The target was an acetyltransferase from Gammaproteobacteria.

Target sequence: MTNHIIAEATLTDLNAITQLLTVLFTQEADFEPQPEKQMHAVSDILRHPDKGHFLLIKHQSKVVGVVSLLYLTSTAMGGKVALLEDMVIAEQHRGKGFGSALLSAAVNFARQQGCLRITLLTDADNAIAQKMYQDEGFTHSAMIPMRLILDT

Starting minibinder sequence: SLAEIERVLDKAIYAAFLTSQHIDAAEELKAGEPHFARAQLDSARVNLKEFTKLFARYKKLSKAAGLPARIARELQVILNKLQELIRANS

This is the structural model for those sequences.
């Protein structure tokens, strides 16, 4: 076997995914991690493949990275599209090609799921990640994301 | 009802998650703070009992509703793994 395995996540991976996402969300200056809420959202996706999937990259039988694909119906595309989110590689495993391998697998998986487009958001100042996405065929969009937080 | 089955499943998954969190904490604490590690393992055992109960109820409800067995099989794998981890840390 090579130095990694890529797999579709199941509920058996819930704890590992939640731990990786907590690291990702802790890096946001204005975000307080809420592991119970994140766990619930992860489990909802894992139980409902029509909503999305998580893909994992494993090294030596350990989950070292995760990415999510969330599905939508696009009226503009006339079909299923994906939002690629939550790309994270554990810090001690970065710089080893795991991110590129996982991204490539996610693109192929979305194609197999019948997705007509993949959209992602990335930080404007993250040239390394942007290079990786461009190498896979992503191009910059002229659109700017805008958010409104809804009180619940 | 399907809504009741989903609620039982959500609670089962949460109990399994808490079990995992307590086991992880016990493993981190055992070398330096063994008293706190034992308390974490006790909490893991309480949550494992809750998970086991909720899983048994989910199995009955999901079977009666004719739902596919995949989720129940995944929960069984989780149960076996958590039991093994608790034994290894006992």
């Amino acid at each position: 076997m090579t130095n990694h395995i890529i797999a579709e996540a199941t509920l058996t991976d819930l704890n590992a995914i939640t731990q990786l996402l907590t690291v990702l969300f802790t890096q946001e200056a204005d975000f307080e991690p809420q592991p119970e809420k994140q766990m619930h959202a992860v489990s909802d996706i894992l139980r409902h493949p029509d909503k999305g999937h998580f893909l994992l990259i494993k090294h030596q039988s350990k989950v070292v990275g995760v990415v999510s694909l969330l599905y939508l119906t696009s009226t503009a595309m006339g079909g299923k599209v994906a939002l690629l989110e939550d790309m994270v590689i554990a810090e001690q495993h970065r710089g080893k090609g795991f991110g590129s391998a996982l991204l490539s697998a996610a693109v192929n998986f979305a194609r197999q799921q019948g997705c007509l487009r993949i959209t992602l958001l990335t930080d404007a100042d993250n040239a390394i990640a942007q290079k990786m996405y461009q190498d896979e065929g992503f191009t910059h969009s002229a659109m700017i994301p805008m958010r409104l937080i809804l009180d619940t | 009802s399907l809504a009741e089955i989903e609620r039982v499943l959500d609670k089962a998954i949460y109990a399994a998650f808490l079990t995992s969190q307590h086991i992880d904490a016990a493993e981190e604490l055992k070398a330096g703070e063994p008293h706190f590690a034992r308390a974490q393992l006790d909490s893991a055992r309480v949550n494992l009992k809750e998970f086991t109960k909720l899983f048994a109820r989910y199995k009955k409800l999901s079977k009666a509703a004719g739902l596919p067995a995949r989720i129940a099989r995944e929960l069984q794998v989780i149960l076996n793994k958590l039991q093994e981890l608790i034994r290894a840390n006992s």

All structures and binding outcomes described here were computed, not measured in experiments.

## Design 1: K30->N

K30, on the binder's first helix, had no steady contact with the target. K30->N had essentially no effect on predicted binding. The asparagine made no lasting contact either, as would be expected outside the interface. The starting design remained the parent sequence, the best so far and the base for the next change.

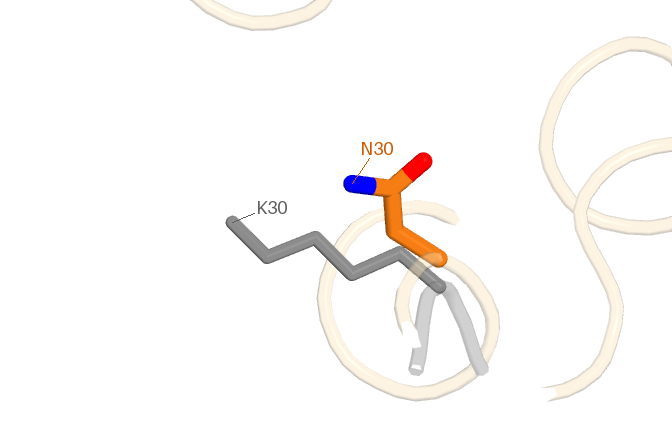
K30->N, with the old side chain in gray and the new one in orange; target residues, blue in close-ups, are too distant to appear. Throughout, dashed lines are the polar contacts of just the one model drawn; a bond that most other predictions lack is treated as absent in the text.

## Design 2: I13->P + I78->V + K81->E

Binder I13 rested against target L11, and binder I78 against target L11 and T12, while binder K81 had no steady partner. Once these changes were introduced, the design became a weaker binder in the prediction and was dropped. It could not be placed reliably on the target. Proline may have distorted the first helix, but its effect could not be separated from the other changes.

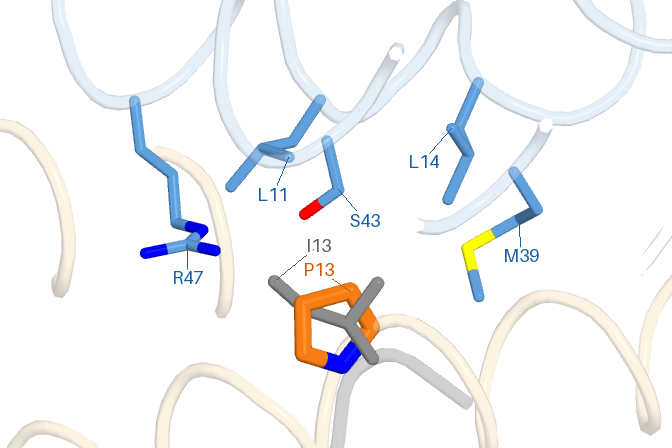
I13->P with target L11, L14, M39, S43 and R47.

## Design 3: F17->W

F17, on the binder's first helix, lay against target T18 and M39. Under the F17->W variant, interaction with the target was predicted to be favoured. The tryptophan hydrogen-bonded to target T18 and covered P35, E36 and M39. Its larger ring probably filled this patch better, and it offered an NH group that phenylalanine lacks. This design became the parent sequence.

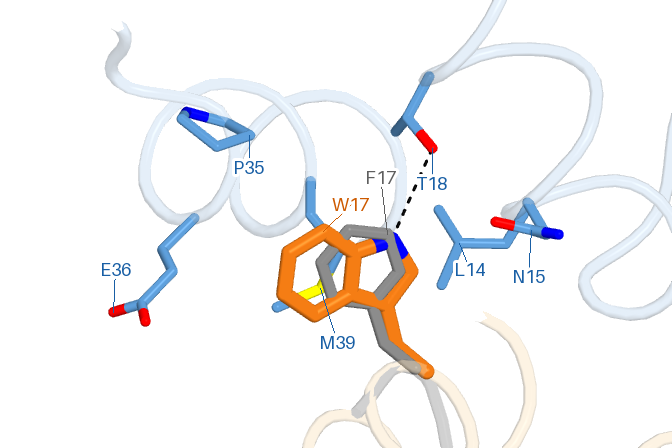
F17->W with target L14, N15, T18, P35, E36 and M39.

## Design 4: L9->W + Y14->K + R70->L

Binder L9 leaned on target R47, whose backbone accepted a hydrogen bond from binder R70. Binder Y14 lay against target E36 and M39 and hydrogen-bonded to E36. With the three changes, the binder's predicted hold on the target was far looser. No dependable bound arrangement emerged. Disturbing both neighbours of target R47 may have contributed, though no single change could be blamed. The parent sequence was kept.

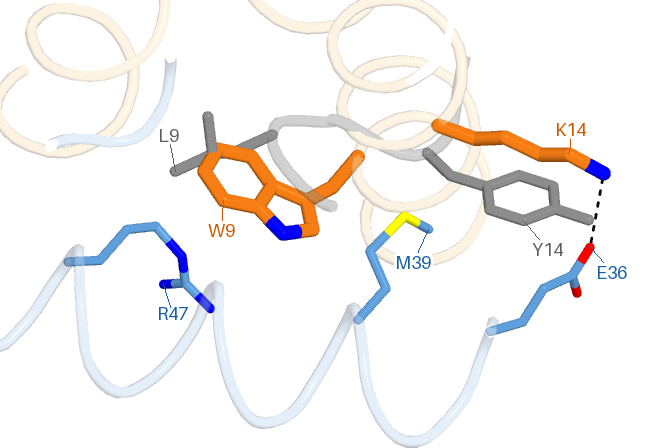
L9->W + Y14->K with target E36, M39 and R47.

## Design 5: I78->L

I78, on the binder's third helix, touched target L11 and T12. Introducing I78->L gave tighter predicted binding. The leucine touched only T12, but binder E74 and L75 now packed against target L11 in place of binder I71, and binder R70 gained a hydrogen bond to the backbone of target L46. Leucine's different branching may have let the helix settle more snugly. The change joined W17 in the parent sequence.

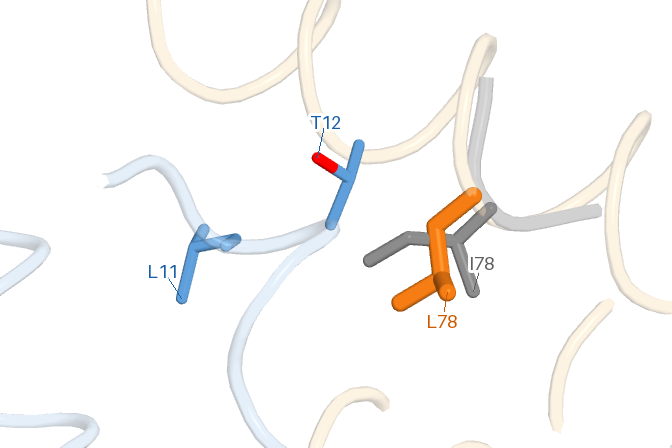
I78->L with target L11 and T12.

## Design 6: Q21->H

Binder Q21 only grazed target N15. The prediction for Q21->H was impaired binding to the target, and the change was not kept. Histidine stayed in equally marginal contact with N15, while binder W17 picked up packing against target T18. These contacts did not explain the loss.

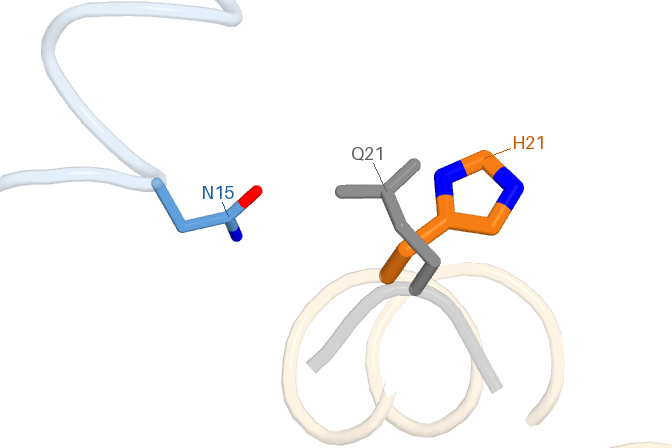
Q21->H beside target N15.

## Design 7: E74->I

Binder E74 lay against target T10 and L11 and hydrogen-bonded to the L11 backbone. E74->I greatly weakened predicted binding. Isoleucine kept only the packing against L11, its side chain being unable to form a hydrogen bond. Binder R70 also lost its bond to target L46, and binder L75 left target L11, although binder W17 gained a hydrogen bond to target T18. The glutamate probably anchored the third helix, and it stayed in the parent sequence.

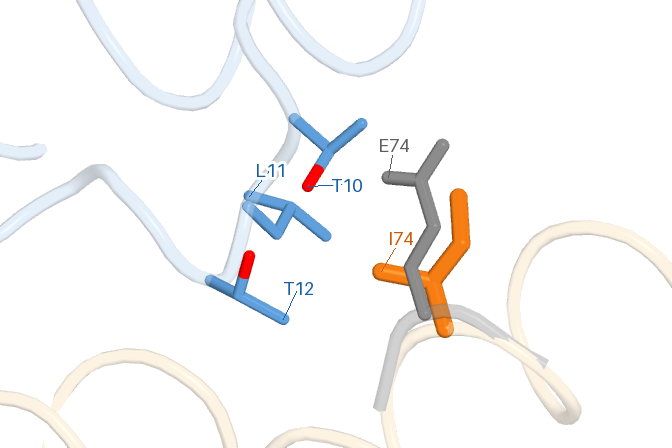
E74->I with target T10, L11 and T12.

## Design 8: E6->L

In the parent sequence, binder E6 just brushed target R47 and H48. Once E6->L was introduced, the design became a weaker predicted binder and was set aside. Leucine made only glancing contact with R47. The glutamate had formed a salt bridge with that arginine in the starting design, so its negative charge may have helped even without close contact.

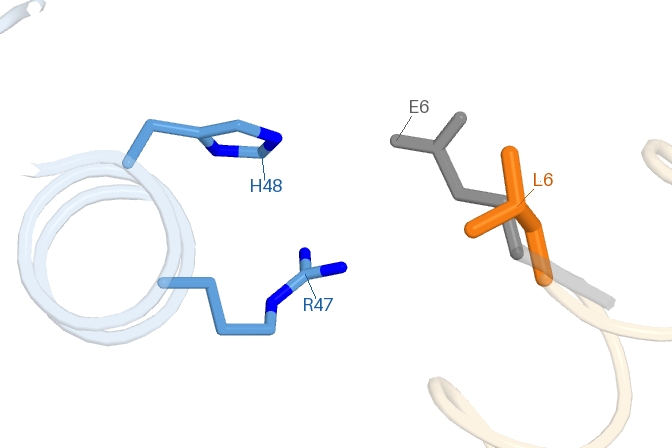
E6->L with target R47 and H48.

## Design 9: I13->E

Binder I13 sat against target L11 and R47. Under the I13->E variant, the modelled interaction was strongly disfavoured. This was despite a new hydrogen bond to target S43 and a salt bridge with R47. These polar contacts probably could not repay the lost hydrophobic packing and the cost of stripping water from a charged group. The parent sequence kept I13.

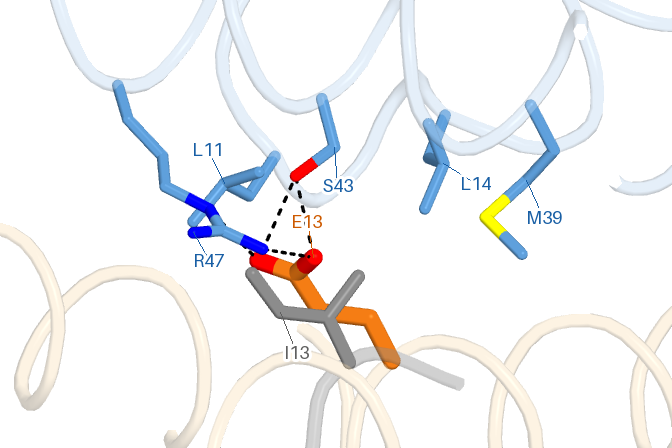
I13->E with target L11, L14, M39, S43 and R47.

## Design 10: D24->M + I71->Y + E74->K

Binder D24 hydrogen-bonded to target N15 and Q19, binder I71 touched target R47, and binder E74 engaged target T10 and L11. The computed effect of changing all three was a much looser hold, and the design was discarded. Its position on the target was too uncertain to assign contacts. Losing E74 was a plausible cause, given design 7, but the removed aspartate and the bulky tyrosine could also have mattered.

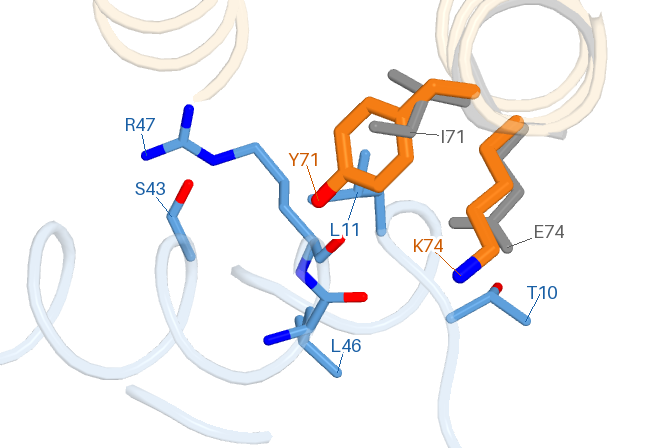
I71->Y + E74->K laid onto the parent sequence's pose, with target T10, L11, S43, L46 and R47.

## Design 11: W17->I

Binder W17 covered target P35, E36 and M39. Introducing W17->I led to far looser predicted binding. Isoleucine touched target L14 and M39 but no longer reached P35 or E36, and binder R70 lost its hydrogen bond to the target L46 backbone. Together with design 3, this suggested that the site needed a broad aromatic ring and that hydrophobicity alone was not enough. W17 was retained.

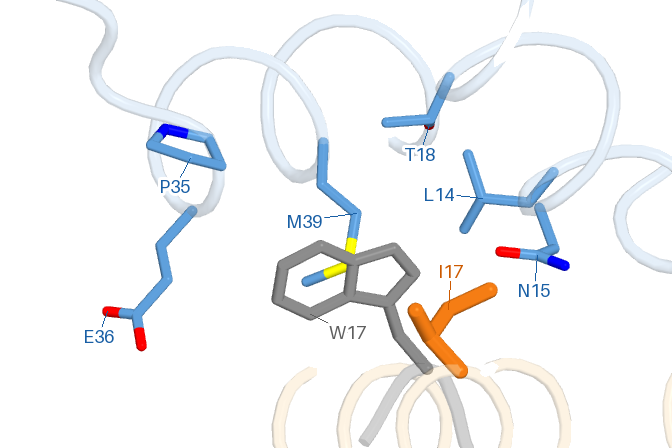
W17->I with target L14, N15, T18, P35, E36 and M39.

## Design 12: Y14->H

Binder Y14 packed against target E36 and M39, with a hydrogen bond to E36. The prediction for Y14->H was largely unaltered binding. Histidine reproduced both the packing and the bond, so a smaller ring with a hydrogen-bond donor appeared sufficient. With no clear gain, the parent sequence stayed as it was.

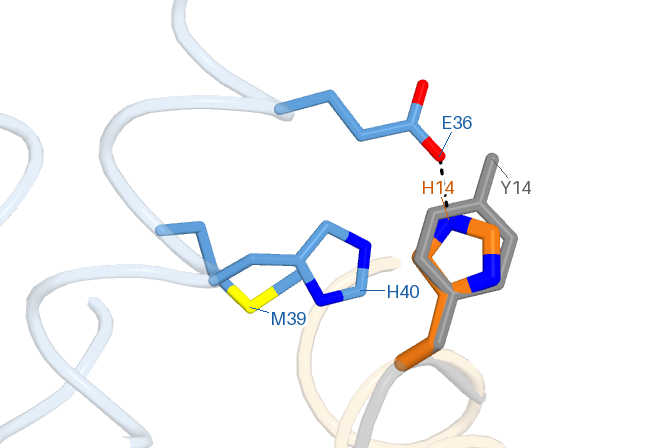
Y14->H with target E36, M39 and H40.

## Design 13: D24->L + E74->S + L78->H

Binder D24 bonded to target N15 and Q19, binder E74 held target T10 and L11, and binder L78 rested on target T12. Changing them together sharply weakened predicted binding. No trustworthy complex was obtained. As in design 10, acidic hydrogen-bonding groups had been removed from both contacting helices, which may have unseated the binder, although the histidine's share was unknown. None of the changes was carried forward.

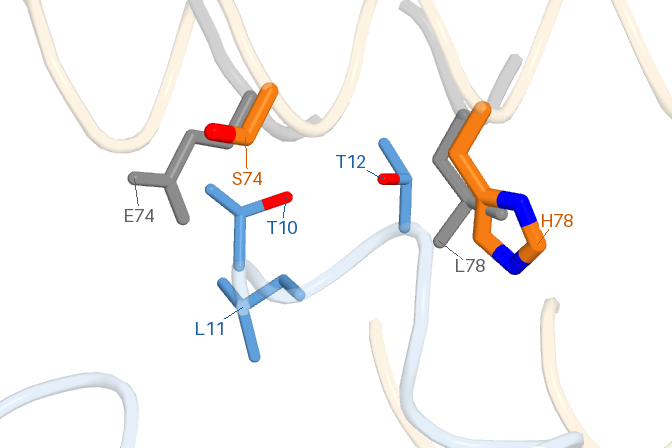
E74->S + L78->H with target T10, L11 and T12.

## Design 14: I13->Q + Y14->N + S20->H

Along the binder's first helix, I13 contacted target L11 and R47, Y14 met target E36 and M39, and S20 touched target N15. Once all three were replaced, the design became a far weaker predicted binder and was dropped. It had no well-defined placement on the target. A polar residue at position 13 may have been costly, as in design 9, but the shorter asparagine and larger histidine were not tested separately.

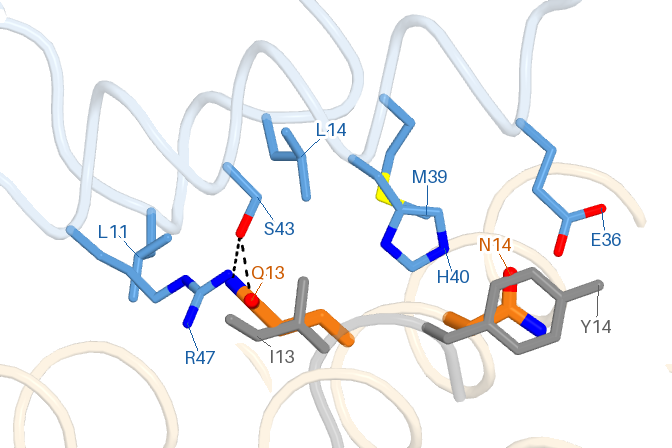
I13->Q + Y14->N with target L11, L14, E36, M39, H40, S43 and R47.

## Design 15: Y14->K + Q21->R + K81->Q

Binder Y14 lay on target E36 and M39 and hydrogen-bonded to E36, while binder Q21 and K81 only skimmed target N15 and T12, respectively. Under this variant, interaction with the target was predicted to be favoured, and all three changes were kept. Binder K14 preserved the packing and formed a salt bridge with target E36. Binder R21 lightly touched target N15 and P35, and binder Q81 remained at the fringe of target T12.

The salt bridge was a plausible source of the gain, but no design isolated it. Y14->K had also been part of design 4, which suggested that the loss there depended on the accompanying changes or the earlier parent sequence.

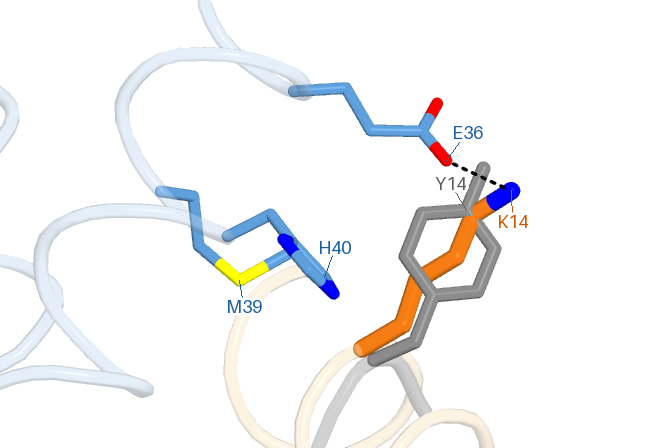
Y14->K with target E36, M39 and H40.

## The best design and what the target favoured

Design 15 was the best overall, with a confidently modelled interface and far better predicted binding than the start. It carried Y14->K + F17->W + Q21->R + I78->L + K81->Q.

Final sequence: SLAEIERVLDKAIKAAWLTSRHIDAAEELKAGEPHFARAQLDSARVNLKEFTKLFARYKKLSKAAGLPARIARELQVLLNQLQELIRANS

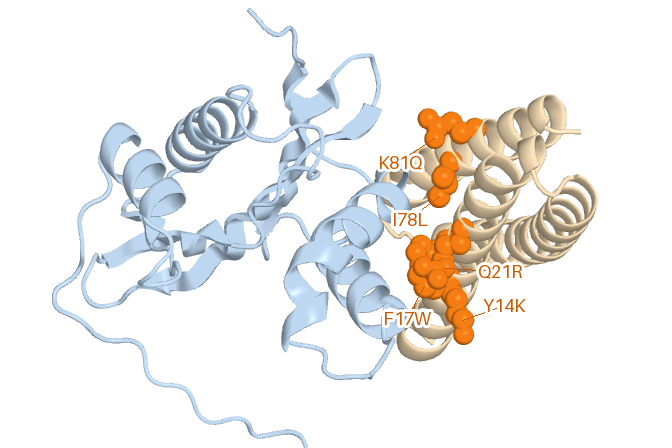
The whole final complex, with the target in pale blue, the binder in pale orange and side chains that differ from the start as orange spheres.

On the binder's first helix, the predictions favoured a large aromatic residue at position 17, over target P35, E36 and M39: tryptophan did better than phenylalanine and far better than isoleucine. Position 13 suited hydrophobic isoleucine, which ended up against target S43 and R47. Position 14 accepted tyrosine, histidine or lysine, each combining packing against target M39 with a polar link to E36. Binder E6 and D10 formed salt bridges with target R47, which binder L9 and I71 also flanked, and binder D24 bonded to target N15 and Q19. Of those five binder residues, only E6 was changed alone.

On the third helix, the predictions favoured glutamate at position 74, bonded to the backbone of target L11, and leucine at position 78, against target T12. Binder R70 added hydrogen bonds to the backbone of target L46 and R47.

The changes to avoid, by these predictions, were a buried charge at binder position 13, a smaller aliphatic residue at 17, histidine at 21, and hydrophobic replacements for the glutamates at 6 and 74.